# Tuning a minibinder against cyclic pyranopterin monophosphate synthase

The starting design is a 71-residue minibinder that lays two helices across a helix and neighbouring strand of cyclic pyranopterin monophosphate synthase from *Bordetella pertussis*.

Target: MSTTPTLSHLDESGQIRMVDVGHKTDTDRVAIARGSVRMNATAYGLLTQPGQGKGEVLNTARVAAVLAAKRCAELIPLCHSLPLAFVGIDFELDEAAHSVHIRATCRTQYKTGVEMEAMTACSVAALTIYDMCKAADKGIVIEQIRLQYKAGGKSGEWRND

Starting design: QKYDLSKFSEDDQEIIKQALLSFVFDNSGGKSKDEITIIFDKGTIIVSGVDEEELKSFFEIVIRILDKSNQ

Modelled complex:
């Protein structure tokens, strides 16, 4: 018996399809995505300034990420629209690497998982940080946007490391 | 602290609520979760146990962003 991975959203004939979830029951679903924004010392210093840059940049990125998660089906054509019970964004400031590390958490009770919602929220948070810091560093790099964790549904729990 | 959000649509109020919960969890370092209270009541949000200046700054940013998108 051979198991060969196939591309998502293609049927056996290779044509694009959305996954049929009509007969599935709602279950609790969670996904966590991570990513990083690496910048020069000047941009990082401005970002982390208390009372000014830190709150303005990070809270703007947080709002943008919530909006993006809720509109994920508008951005990723083959994703189902789903109700989000929770969207959370956490930031870790890394002085040594001049980086902001992002963790996006999404939860729902629905027929499909929320990994694309978490990935999209993380990506848009990173883009927002880029946009607000780019005047101080045109070389900002968004790195390693990836799924960290998912749980719920038929597949159960999965963790990247 | 009490924040009146009744001028915002239901969709915008939900965005504000989700962003607030995320902000509170991210900024709860050094405080116990048992010390934080968030109550949503008919377009009003009541928050206690969070630093007042940080909370004020958060809401100013959120409202500014949503007001801009409504112009």
């Amino acid at each position: 018996m051979s198991t060969t991975p196939t591309l998502s959203h293609l049927d056996e004939s290779g044509q694009i399809r959305m996954v049929d979830v009509g007969h599935k029951t709602d279950t609790d679903r969670v996904a966590i995505a991570r990513g990083s924004v690496r910048m020069n010392a000047t941009a990082y210093g401005l970002l982390t300034q208390p009372g000014q840059g830190k709150g303005e940049v990070l809270n703007t990125a947080r709002v943008a990420a919530v909006l993006a998660a809720k509109r994920c089906a508008e951005l990723i054509p083959l994703c189902h629209s789903l109700p989000l019970a929770f969207v959370g964004i956490d930031f870790e400031l890394d002085e040594a690497a001049h980086s902001v590390h992002i963790r996006a958490t999404c939860r729902t009770q629905y027929k499909t998982g929320v990994e694309m919602e978490a990935m999209t929220a993380c990506s848009v948070a990173a883009l927002t940080i880029y946009d607000m810091c780019k005047a101080a560093d045109k070389g900002i790099v968004i790195e390693q946007i990836r799924l960290q964790y998912k749980a719920g549904g038929k597949s159960g729990e999965w963790r990247n490391d | 602290q009490k924040y009146d959000l009744s001028k915002f649509s239901e969709d915008d109020q939900e965005i504000i609520k989700q962003a607030l919960l995320s902000f509170v969890f991210d900024n709860s370092g050094g405080k116990s979760k048992d010390e934080i209270t968030i109550i949503f009541d008919k377009g009003t949000i009541i928050v206690s146990g969070v630093d007042e200046e940080e909370l004020k700054s958060f809401f100013e940013i959120v409202i500014r962003i949503l007001d801009k998108s409504n112009q």

Target residues are always labelled as such; all others are the binder's. On helix 1, Ile15 rests against target Val66, Leu67 and Lys70, while Gln18 and Ser22 hydrogen-bond to the target strand's backbone. Helix 2 covers target Glu56, Asn59, Thr60 and Val63.

Every structure here is modelled, and every effect on binding is predicted from those models, not measured. Each round mutates the template, the best design so far.

## Round 1

Q: What does p.Ile61Asn do on helix 2?

A: It is predicted to be deleterious. Isoleucine packs against target Glu56 and Asn59, whereas asparagine only grazes them, suggesting that nonpolar bulk matters even beside polar residues.

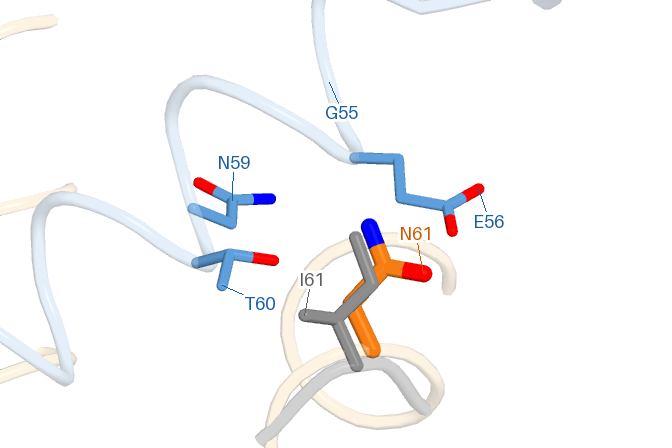
p.Ile61Asn beside target Glu56 and Asn59, with the old side chain gray, the new orange and target residues blue. Here and below, any dashes link polar atoms that lie close in one sampled model; a bond that most other predictions lack is treated as absent in the text.

## Round 2

Q: How does p.Glu14Ser + p.Leu21Ile + p.Phe23Trp fare on helix 1?

A: The prediction is neutral, so the template stays. Ser14 and Trp23 hydrogen-bond to target Lys70 and Asn59 respectively, and Ile21 brushes target Phe86. Gln18, however, loses contact with target Ala85 and Phe86, perhaps cancelling the gains.

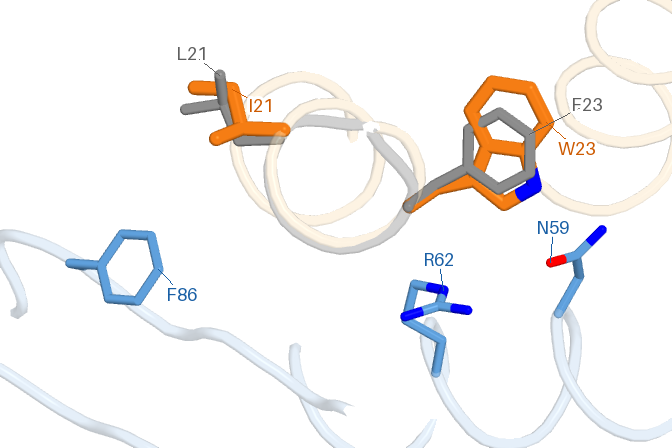
p.Leu21Ile + p.Phe23Trp with target Asn59, Arg62 and Phe86.

## Round 3

Q: What about p.Phe23Tyr + p.Arg64Lys, one on each helix?

A: This pair is predicted to be neutral and is not kept. Tyrosine preserves the ring's packing against target Asn59 and Arg62. Lys64 loses arginine's salt bridge to target Glu56, which may therefore be dispensable.

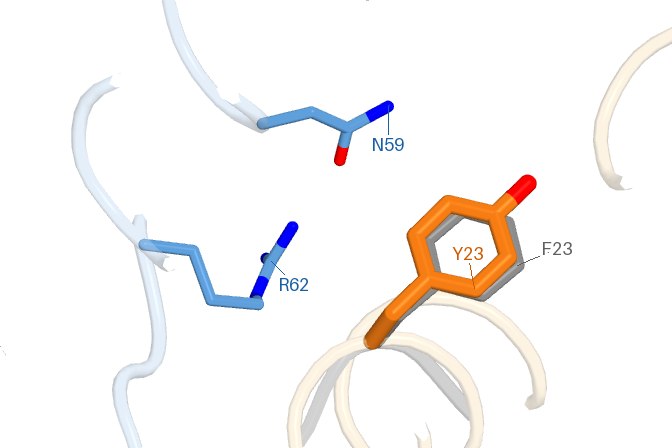
p.Phe23Tyr with target Asn59 and Arg62.

## Round 4

Q: What happens when p.Asp26Gln removes a charge from helix 1?

A: The predicted effect is neutral, leaving the template unchanged. Aspartate forms a salt bridge with target Arg62 but lies near the negative target Asp90. Glutamine instead hydrogen-bonds to target Arg62 and the backbone of target Phe91, apparently an even trade.

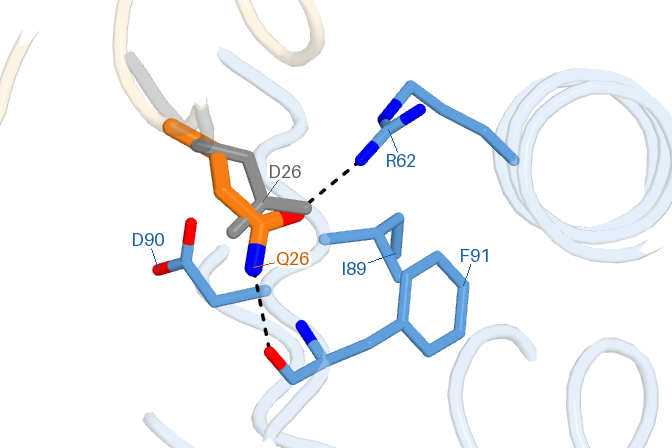
p.Asp26Gln with target Arg62, Asp90 and Phe91.

## Round 5

Q: And p.Phe25Lys, next door?

A: It is predicted to be deleterious. Lysine forms a salt bridge with target Asp90, which phenylalanine hardly reached. However, Ser22 loses its hydrogen bonds to target Arg62 and Ile89, and Ile15 leaves target Leu67. These losses may outweigh the new charge pair.

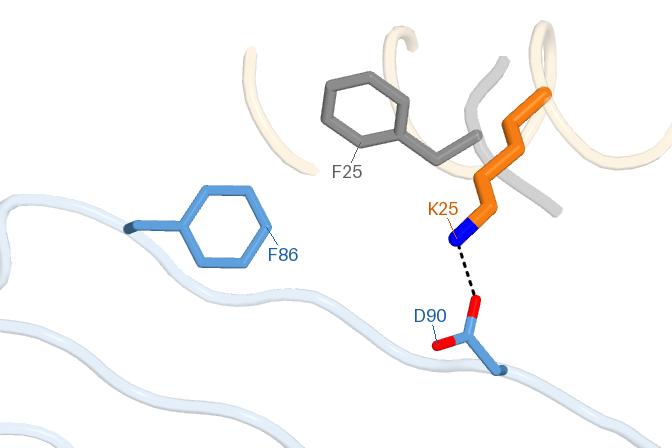
p.Phe25Lys with target Phe86 and Asp90.

## Round 6

Q: What follows from p.Ile15Glu + p.Asp26Lys?

A: Together they are predicted to be strongly deleterious, and the binder cannot be placed reliably. Glutamate would bring charge against the nonpolar target Val66 and Leu67, while lysine would face the positive target Arg62. Either could be responsible.

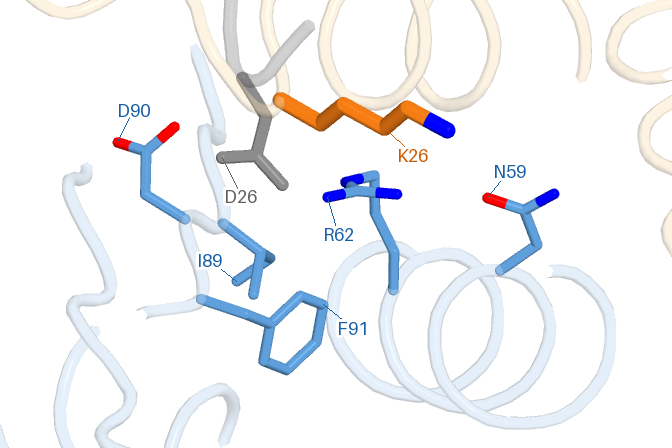
p.Asp26Lys with target Arg62, Asp90 and Phe91.

## Round 7

Q: How does p.Asp26Gln + p.Ser28Phe + p.Ser69Ala compare with the template?

A: Predicted to be neutral, it is set aside. Gln26 repeats its round 4 contacts, and positions 28 and 69 make no lasting contact with the target before or after.

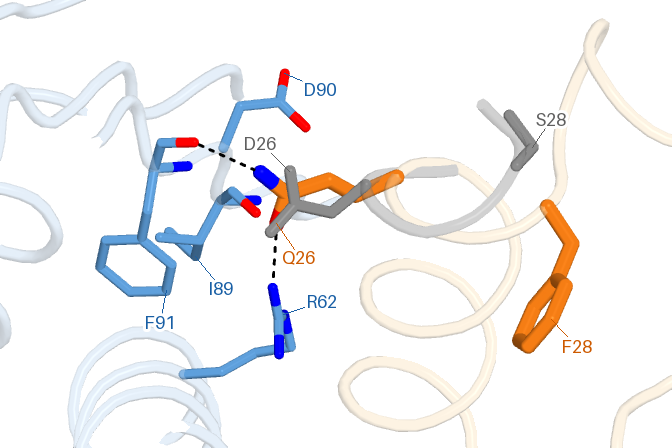
p.Asp26Gln + p.Ser28Phe with target Arg62, Asp90 and Phe91.

## Round 8

Q: What does p.Ala19Phe + p.Ser22Asp do midway along helix 1?

A: The prediction is strongly deleterious, with no trustworthy binding position. Ala19 lies close to target Arg62, Val63 and Val66, where a ring may not fit. Aspartate might also disrupt the hydrogen bond from Ser22 to the backbone of target Ile89.

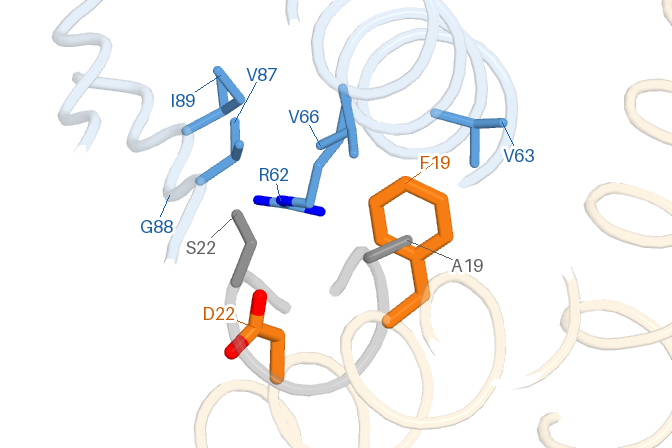
p.Ala19Phe + p.Ser22Asp with target Arg62, Val63, Val66 and Ile89.

## Round 9

Q: What comes of p.Glu14Trp + p.Gln18Ile + p.Ser22Ile?

A: This set is predicted to be strongly deleterious and leaves the binder's placement uncertain. Glu14 only skims target Lys70, but Gln18 and Ser22 bond to the backbone of target Ala85, Val87 and Ile89. Isoleucine side chains cannot make those bonds, a plausible cause.

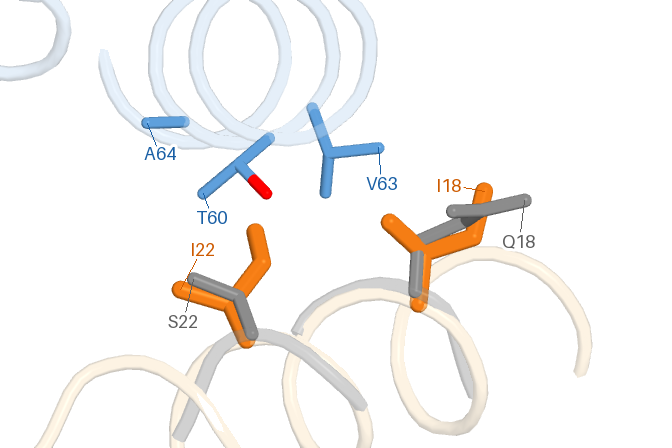
p.Gln18Ile + p.Ser22Ile with target Thr60, Val63 and Ala64, the old binder overlaid on the new pose.

## Round 10

Q: What if p.Glu14Asp + p.Ile15Val shortens two neighbouring side chains?

A: The pair is predicted to be beneficial and enters the template. Asp14 forms a salt bridge with target Lys70 that glutamate lacked, and Val15 retains isoleucine's packing partners, although Ser22 loses its bond to target Arg62. The salt bridge may explain the gain, but neither mutation is tested alone.

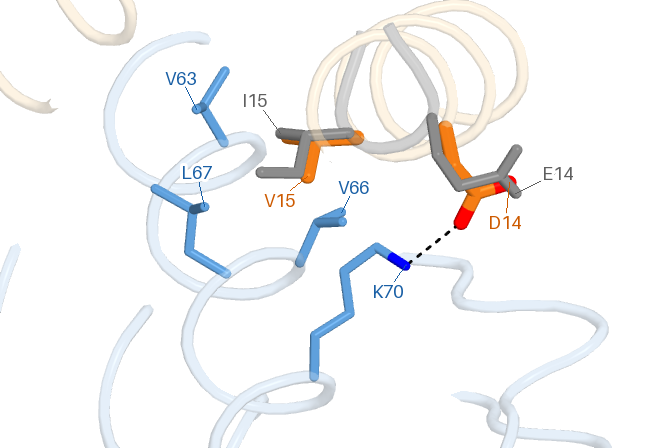
p.Glu14Asp + p.Ile15Val with target Val66, Leu67 and Lys70.

## Round 11

Q: How does p.Ala19Asp + p.Ile61Asn + p.Val62Phe fare?

A: It is predicted to be strongly deleterious, and no dependable pose emerges. Asn61 was already unfavorable alone. Positions 19 and 62 both face target Val63, where a buried charge or a large ring could add to the cost.

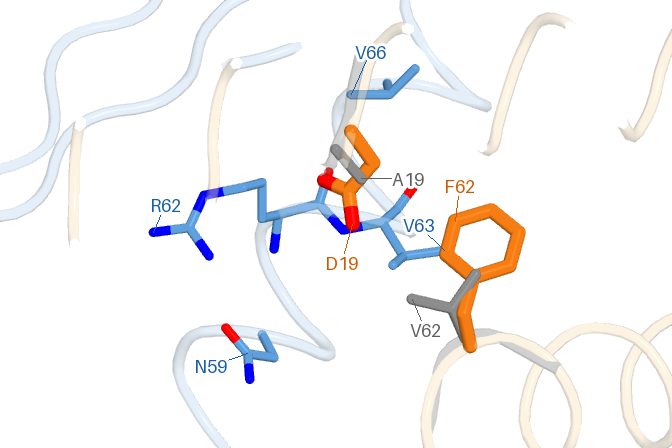
p.Ala19Asp + p.Val62Phe with target Arg62, Val63 and Val66.

## Round 12

Q: What happens when p.Phe23Leu removes an aromatic ring?

A: The predicted effect is slightly beneficial, and the mutation is kept. Leucine gives up target Asn59 but stays against target Arg62. Ser22 regains its hydrogen bond to that arginine, which may contribute.

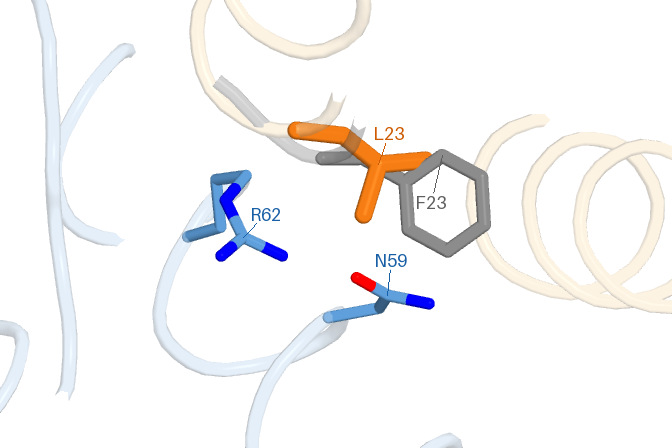
p.Phe23Leu with target Asn59 and Arg62.

## Round 13

Q: What about p.Leu5Val + p.Leu23Phe + p.Ile65Val?

A: Predicted to be slightly beneficial, all three join the template. Loop position 5 stays off the interface, and the restored Phe23 recovers target Asn59. Val65 keeps target Val63 but releases target Thr60, which Ile61 picks up, while Leu66 reaches target Leu67. Helix 2 may sit more snugly, though no single mutation can be credited.

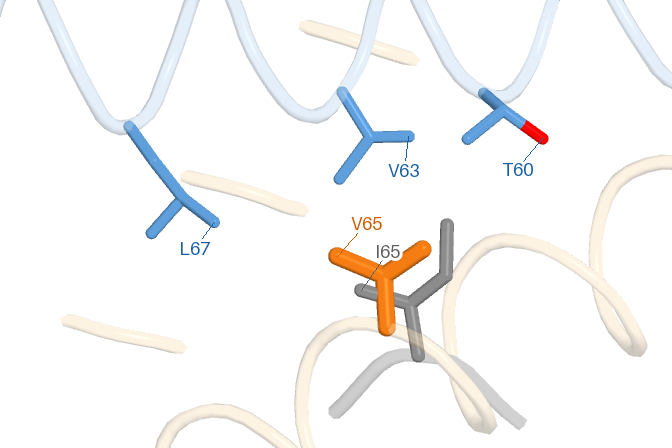
p.Ile65Val with target Thr60, Val63 and Leu67.

## Round 14

Q: What does p.Gln18Val + p.Ile61His do across the two helices?

A: The prediction is strongly deleterious, without a reliable model of the complex. Valine cannot reproduce glutamine's bonds to target Ala85 and Val87, and histidine may fit poorly where isoleucine meets target Glu56, Asn59 and Thr60.

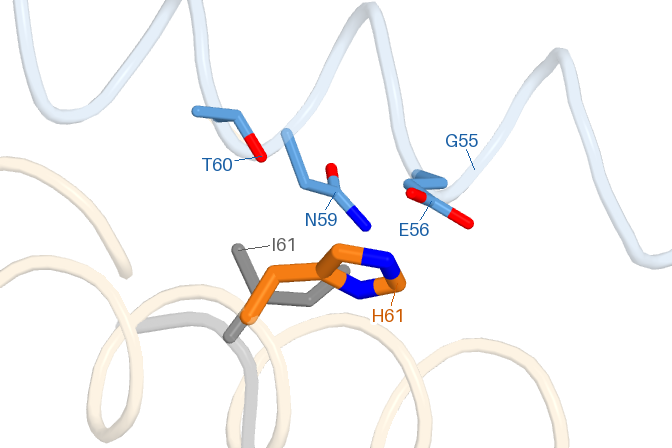
p.Ile61His with target Glu56, Asn59 and Thr60.

## Round 15

Q: How does p.Gln1Ser + p.Val15Ile + p.Gly49Pro turn out?

A: It is predicted to be deleterious. Positions 1 and 49, in a strand and a loop, remain off the interface. Ile15 loses target Val66, while Val62 and Leu66 lose target Val63 and Leu67. The larger side chain might shift the binder, or proline might strain its fold.

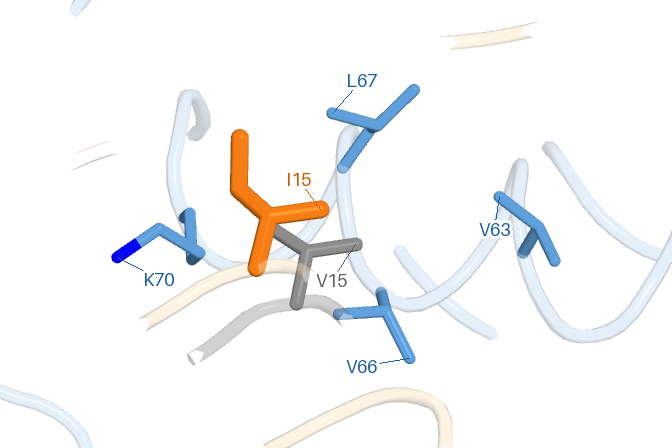
p.Val15Ile with target Val66, Leu67 and Lys70.

## Round 16

Q: What results from p.Asp26Gln + p.Val62Ala?

A: This combination is predicted to be beneficial and is carried forward. Gln26 again replaces charge interactions with hydrogen bonds to target Arg62 and Phe91. Ala62 largely withdraws from target Val63, while Ala19 and Phe58 close onto it. Since glutamine alone was neutral earlier, the gain may depend on alanine making room or on the changed template.

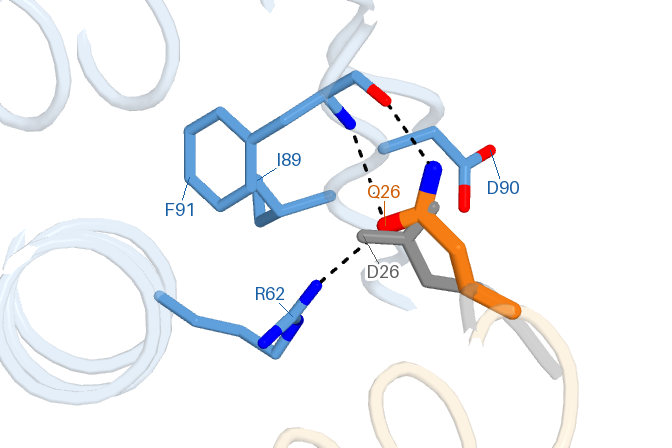
p.Asp26Gln with target Arg62, Asp90 and Phe91.

## Round 17

Q: What is the effect of p.Gln26Asn + p.Lys33Pro + p.Glu60Ser?

A: It is predicted to be neutral, so the template stands. The shorter Asn26 keeps glutamine's hydrogen bonds but no longer packs against target Phe91. Positions 33 and 60, in a loop and helix 2, form no persistent target contacts either way.

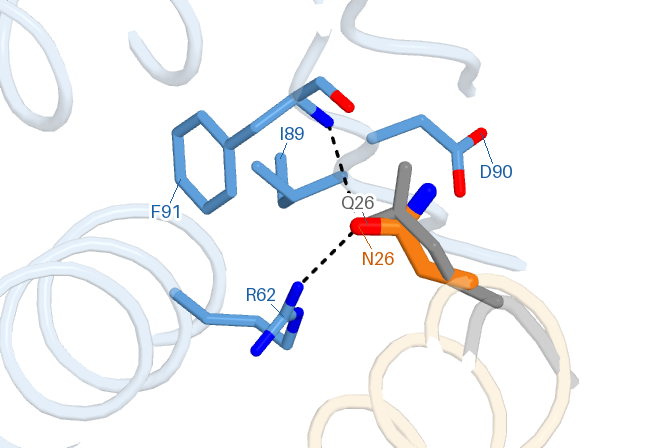
p.Gln26Asn with target Arg62, Asp90 and Phe91.

## The resulting design

The round 16 template is the best overall, and is predicted to be far better than the start. It carries p.Leu5Val + p.Glu14Asp + p.Ile15Val + p.Asp26Gln + p.Val62Ala + p.Ile65Val.

Final design: QKYDVSKFSEDDQDVIKQALLSFVFQNSGGKSKDEITIIFDKGTIIVSGVDEEELKSFFEIAIRVLDKSNQ

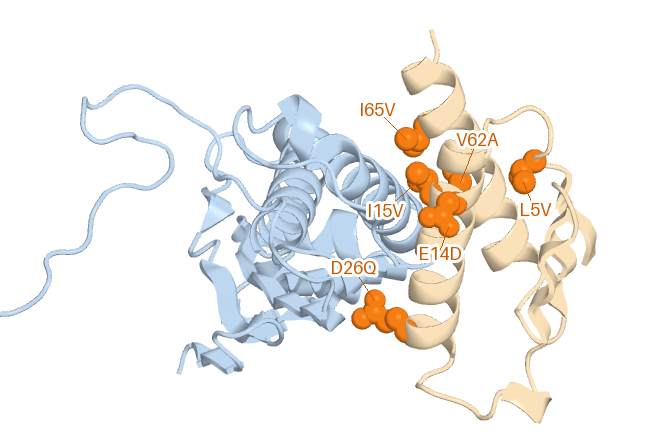
The final complex, with the target pale blue, the binder pale orange and side chains that differ from the start as orange spheres.

## What this target wants

Along the target's strand, the predictions favor uncharged polar side chains that hydrogen-bond to backbone: Gln18, Ser22 and an amide at position 26. Near target Lys70, they favor an acidic Asp14 paired with a compact, nonpolar Val15.

Along the target's helix, they favor nonpolar packing from Phe58, Ile61 and Leu66, with small residues at positions 19, 62 and 65 around target Val63. Position 23 accepts leucine or an aromatic ring against target Arg62.

The predictions argue against asparagine at 61 and lysine at 25, each tested alone. Less certainly, because the evidence comes from combined mutations, they discourage nonpolar replacements at 18 and 22, negative charge at 15, 19 and 22, lysine at 26, and large rings at 19 and 62.